# Fitting a nanobody to the mixed surface of a Rho protein

This site asks a binder to cover small hydrophobic patches while accommodating the glutamates, lysines and arginines around them. Burying nonpolar surface generally pays, but burying a charge without a partner is costly. The target is transcription termination factor Rho from Bacillales, possibly just one domain of it.

Target sequence: MNWEDVCQAFPEQWVLIEAVQAHTNEESERILDEIAPLKKFSNSPDAMRAYQKIHRNDPRRELYVLHTSRKEPNIIEKKWVGVRK

Starting nanobody, numbered sequentially along the chain: DVQLVESGGGLVQAGGSLRLSCAASGFTFSKYYTYWGRQAPGKGREWVSGIYGDDGLIAYASSVKGRFTISRDNAKNTLYLQMNNLKPEDTALYYCAKIETRGFKFIYWGQGTQVTVSS

Every structure and outcome here reflects a computed view of the interface, not an experiment.

Initially, the binder's CDR2 covers target Met1, Phe10 and the strand from Ala36 to Lys40. CDR1 reaches that strand too, CDR3 lies over target Glu18, Val20 and Glu34, and the framework meets the target's N-terminal end. Each mutant is built on and compared with the parent, the best design so far. All mutations are in the binder.

## Tyrosine 35 to serine, tyrosine 52 to tryptophan

This mutant is a poorer predicted binder. In CDR1, Ser35 gives up a marginal contact with target Glu34, while Trp52 in CDR2 keeps the tyrosine's partners, target Met1, Ala36 and Pro37. Neither mutation can be blamed alone.

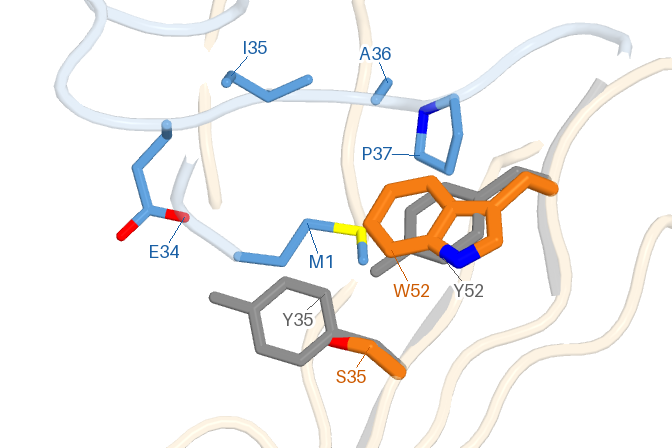
Tyrosine 35 to serine and tyrosine 52 to tryptophan (old side chains gray, new orange), with target Met1, Glu34 and Pro37 in blue. Dashes in these pictures mark polar contacts in a single prediction; the text goes by what most predictions agree on, which may be fewer bonds.

## Tyrosine 52 to glycine, alanine 59 to tyrosine

The modelled interface deteriorates sharply, and the nanobody cannot be placed reliably. Removing the ring from target Pro37 or crowding target Phe10, where Ala59 sits, could each be responsible.

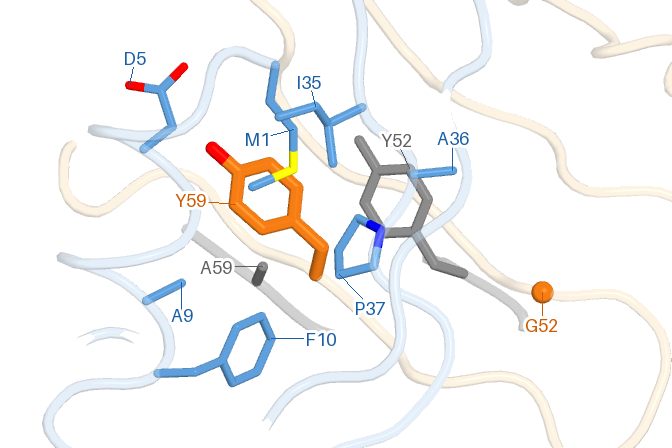
Tyrosine 52 to glycine and alanine 59 to tyrosine, with target Phe10 and Pro37.

## Tyrosine 35 to asparagine, leucine 57 to tyrosine

The pair underperforms in silico. Asn35 still only grazes target Glu34. In CDR2, Leu57 lies against target Phe10, Pro37, Lys39 and Lys40, whereas Tyr57 meets Phe10 and Leu38. Binder Asp55 also loses its salt bridge to target Lys39, so the ring may disturb the loop.

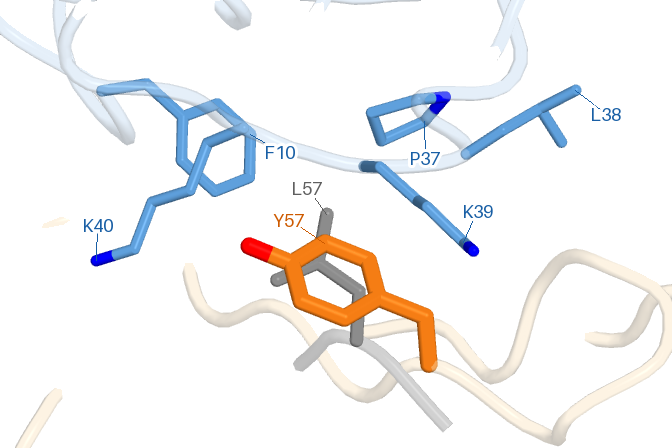
Leucine 57 to tyrosine, with target Phe10, Leu38 and Lys39.

## Lysine 105 to arginine, phenylalanine 106 to lysine

Together these CDR3 mutations are predicted to boost binding, and both are carried forward. Lys105 only skims the target, but Arg105 rests on target Glu18 and Val20 and forms a salt bridge with Glu18, despite target Arg61 nearby. Position 106 makes no lasting contact either way. Arginine looks the likelier contributor, though it is not tested alone here.

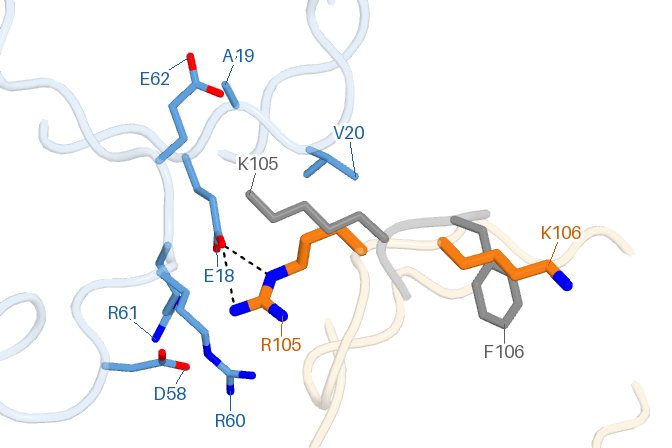
Lysine 105 to arginine and phenylalanine 106 to lysine, with target Glu18, Val20 and Arg61.

## Arginine 102 to alanine

Predicted binding is essentially unchanged, and the parent stays. Neither side chain steadily engages the target from this CDR3 position.

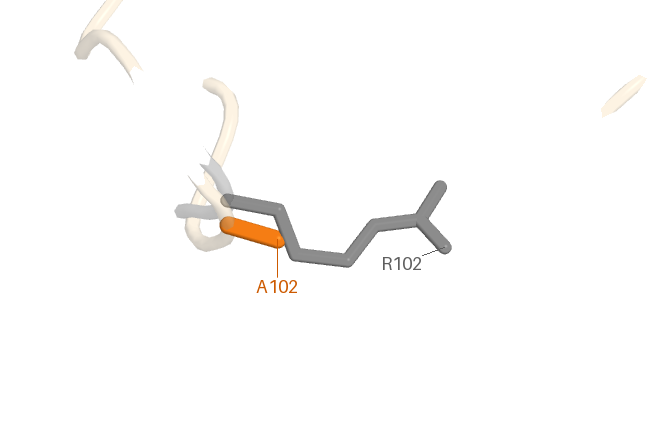
Arginine 102 to alanine, with no target residue close enough to draw.

## Glycine 53 to methionine, alanine 59 to leucine

This CDR2 mutant is a far poorer predicted binder. Met53 finds little to touch, while Leu59 extends beyond target Phe10 to Met1 and Ala9. The nanobody shifts, breaking the links from binder Tyr33 to target Arg61 and binder Asp55 to target Lys39. The added bulk probably displaces it.

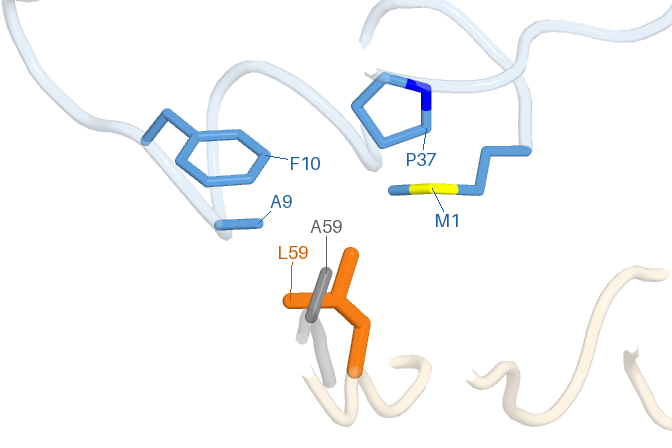
Alanine 59 to leucine, with target Met1, Ala9 and Phe10.

## Alanine 59 to valine

The mutant ties with the parent in silico and is not kept. Valine sits on target Phe10 as alanine does, so slight growth seems tolerable, although binder Leu57 loses contact with target Lys39.

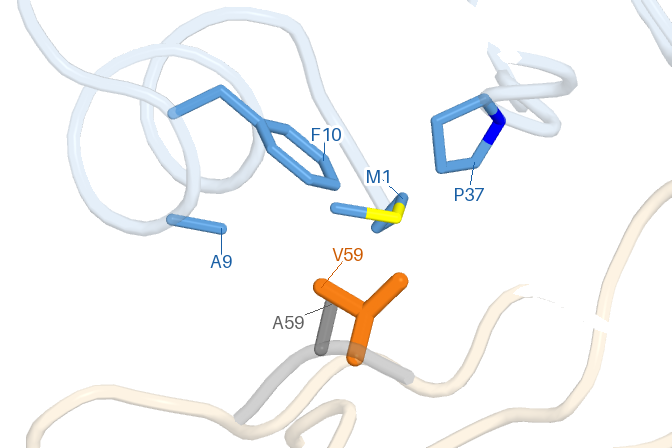
Alanine 59 to valine, beside target Phe10.

## Tyrosine 33 to isoleucine

This CDR1 mutation is predicted to diminish binding. Tyr33 covers target Ala36 and Leu38 and hydrogen-bonds to Arg61. Isoleucine hardly reaches the first two and cannot make that bond. Binder Arg105 also switches its salt bridge from target Glu18 to Glu62, so the cause may not be purely local.

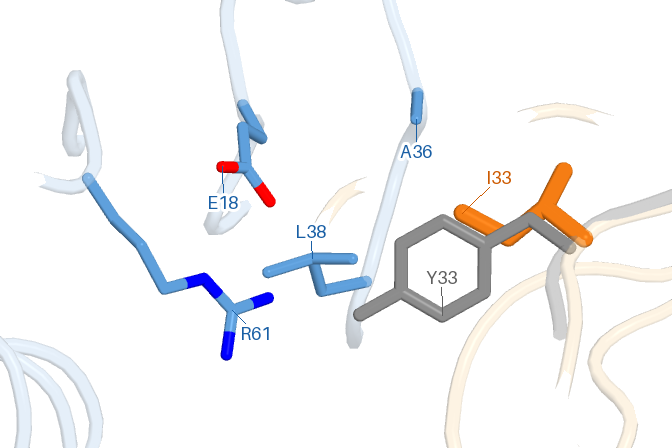
Tyrosine 33 to isoleucine, with target Ala36, Leu38 and Arg61.

## Isoleucine 107 to leucine

The modelled interface holds level, and Ile107 stays. This CDR3 position trades target Val20 and Glu34 for Gln21. Binder Lys106 replaces Arg105 on target Val20, which may compensate.

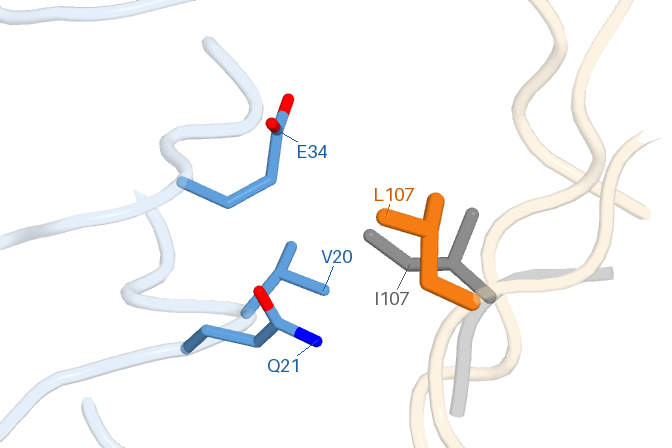
Isoleucine 107 to leucine, with target Val20, Gln21 and Glu34.

## Tyrosine 52 to phenylalanine

Predicted binding falls steeply. Phenylalanine still lies on target Met1, Ala36 and Pro37, while binder Arg105 again moves from target Glu18 to Glu62. The hydroxyl appears important, yet it shows no hydrogen bond to the target, so the contacts do not explain so large a loss.

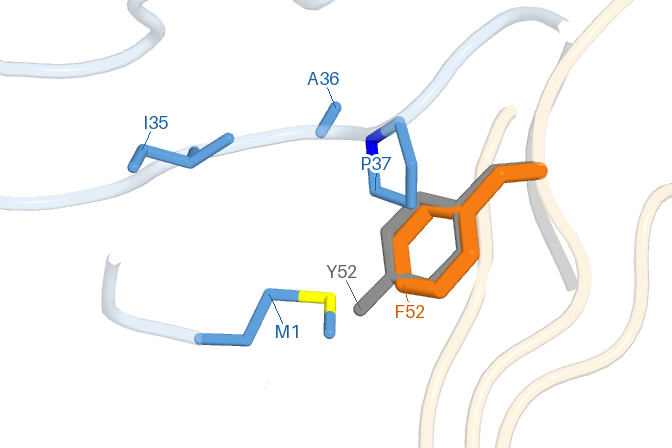
Tyrosine 52 to phenylalanine, with target Met1, Ala36 and Pro37.

## Tyrosine 52 to tryptophan, leucine 57 to methionine

This combination underperforms badly in silico. Trp52 leaves target Met1 and Ala36 for Phe10 and Leu38 and hydrogen-bonds to the Pro37 backbone. Met57 retains only target Phe10 and Lys40. The nanobody shifts, and the new bond apparently cannot repay the disruption.

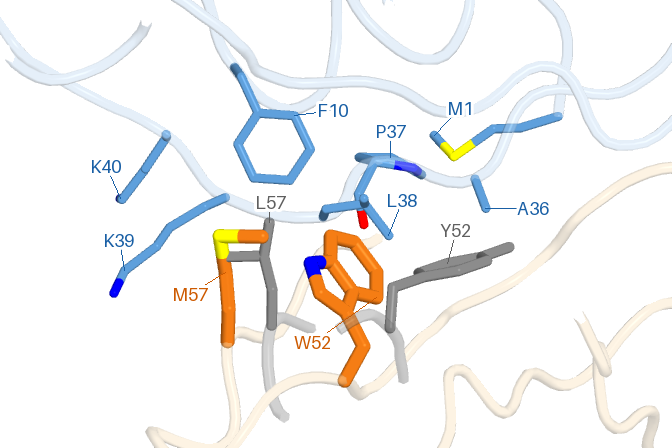
Tyrosine 52 to tryptophan and leucine 57 to methionine, with target Phe10, Pro37 and Lys40.

## Phenylalanine 29 to leucine

The modelled interface improves, making this the new parent. Neither residue at this CDR1 position holds a target contact, so the effect is presumably indirect, perhaps through loop packing. Binder Thr101 now settles on target Glu18 and Val20 and hydrogen-bonds to Glu18. Binder Arg105 loses its salt bridge to that glutamate but escapes the like charge of target Arg61.

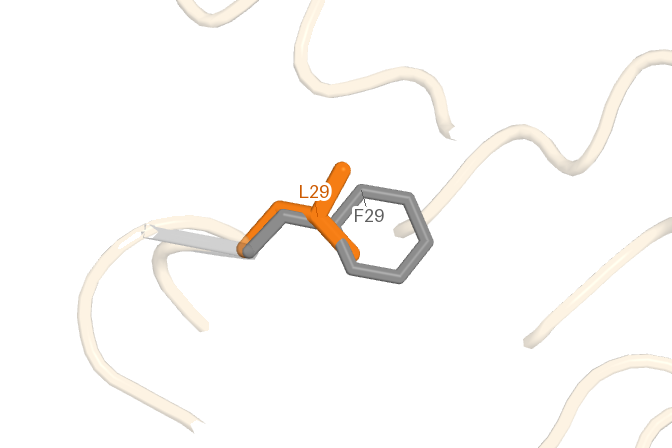
Phenylalanine 29 to leucine, with no target residue close enough to draw.

## Serine 30 to glycine

Predicted binding hardly moves, so Ser30 remains. This CDR1 position has no persistent target contact with either residue.

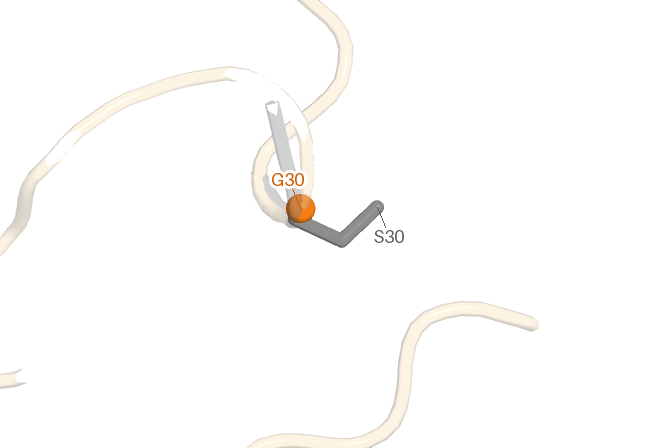
Serine 30 to glycine, with no target residue in drawing range.

## Tyrosine 33 to serine

The mutant is a better predicted binder and becomes the parent. Serine only brushes target Ala36 and Leu38 and gives up the hydrogen bond to Arg61, so the contacts do not explain the gain. Isoleucine loses the same interactions with the opposite outcome. A small polar residue may suit this spot better than a branched hydrophobic one, though the two mutants have different parents.

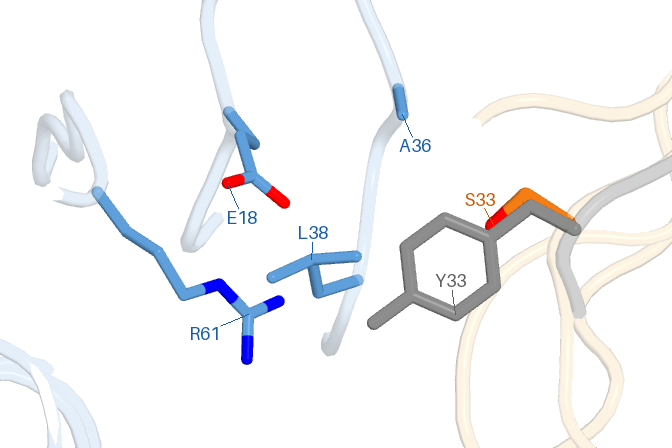
Tyrosine 33 to serine, with target Ala36, Leu38 and Arg61.

## Glycine 103 to serine

This CDR3 mutation is neutral in silico and is dropped. Glycine's faint contacts with target Asp58 and Arg60 disappear, apparently at little cost.

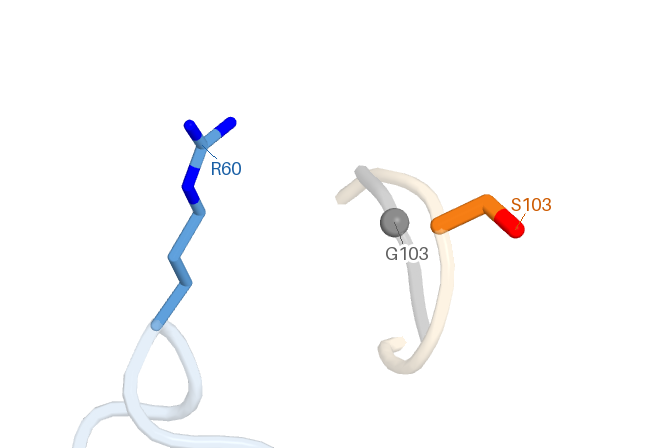
Glycine 103 to serine, near target Arg60.

## Arginine 105 to lysine

The reversal leaves predicted binding about the same, and arginine stays. In this parent, Arg105 hydrogen-bonds to the target's Ala19 backbone and pairs with Glu62, close to the like charge of target Arg30. Lysine preserves all this and loses only the packing against Glu62, suggesting that either cation now serves.

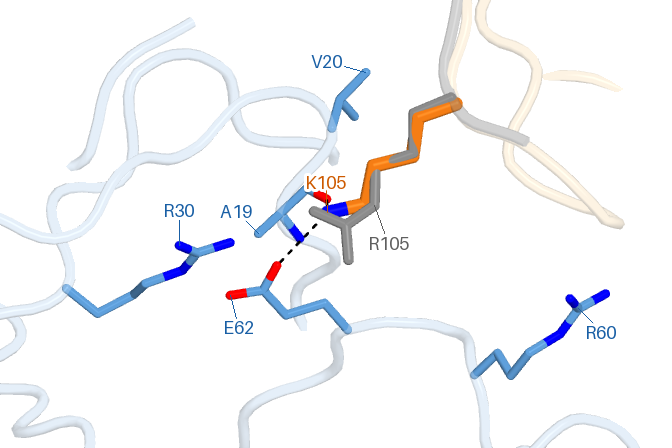
Arginine 105 to lysine, with target Ala19, Arg30 and Glu62.

## Glycine 53 to leucine

Here the modelled interface deteriorates. Like glycine, leucine scarcely meets target Pro37 and Leu38. As with methionine earlier, bulk adds no firm contact here, and CDR2 may need glycine's small size or backbone freedom.

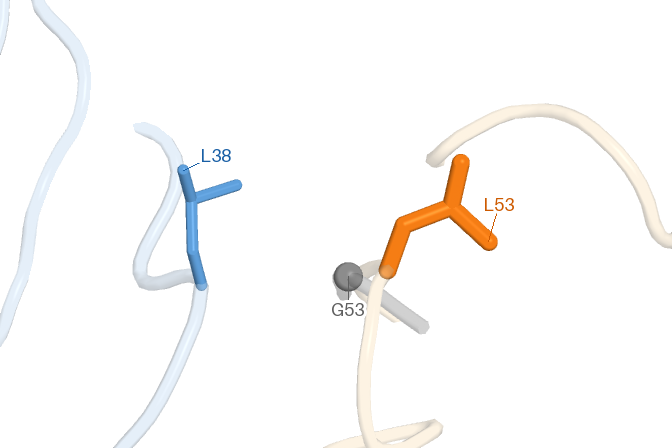
Glycine 53 to leucine, beside target Leu38.

## Threonine 101 to serine

The result is a poorer predicted binder. Serine keeps the hydrogen bond from CDR3 to target Glu18 but loses the packing against Glu18 and Val20, which threonine's methyl group probably supports.

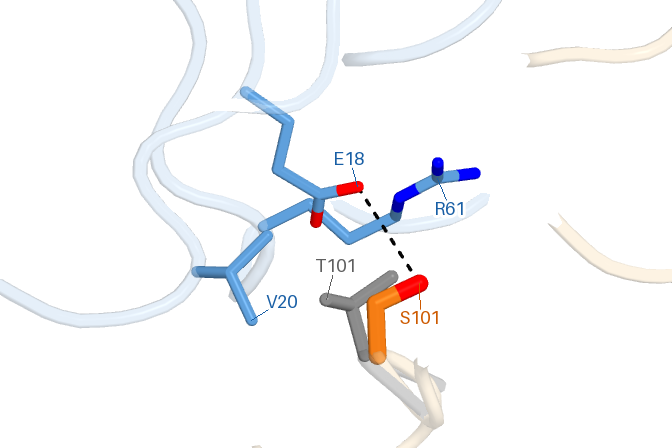
Threonine 101 to serine, with target Glu18 and Val20.

## What this target wants from a binder

The best design carries phenylalanine 29 to leucine, tyrosine 33 to serine, lysine 105 to arginine and phenylalanine 106 to lysine. It is a far better predicted binder than the start, with a confidently modelled interface.

Final sequence: DVQLVESGGGLVQAGGSLRLSCAASGFTLSKYSTYWGRQAPGKGREWVSGIYGDDGLIAYASSVKGRFTISRDNAKNTLYLQMNNLKPEDTALYYCAKIETRGFRKIYWGQGTQVTVSS

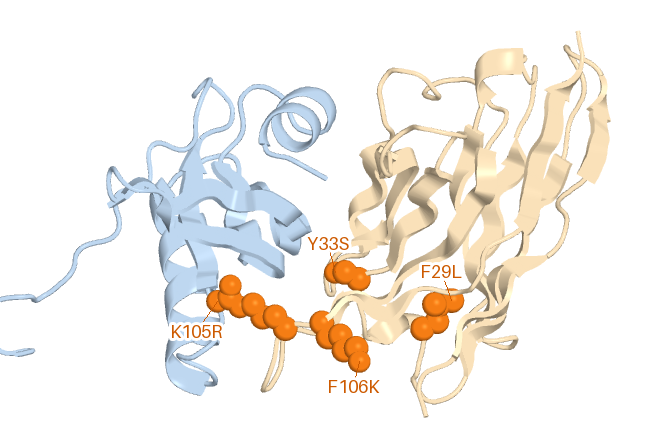
The final complex, with the target pale blue, the binder pale orange and side chains that differ from the start as orange spheres.

In CDR2, the predictions favor tyrosine specifically at 52, against target Met1, Ala36 and Pro37. They also favor Leu57 and a small residue at 59 on target Phe10, with Asp55 paired to target Lys39. Framework Trp47, never varied, covers target Met1 and Asp5.

In CDR3, they favor aliphatic side chains at 99 and 107 around target Val20, threonine at 101 for both packing and hydrogen bonding at target Glu18, and a cation at 105 for target Glu62 and the Ala19 backbone. In CDR1, Leu29 and Ser33 are preferred despite little direct contact.

The predictions argue against replacing binder Tyr52, enlarging Gly53, trimming Thr101 or placing isoleucine at 33. Bulkier residues at 57 and 59, beyond valine at the latter, also look risky, although they appear only alongside other mutations.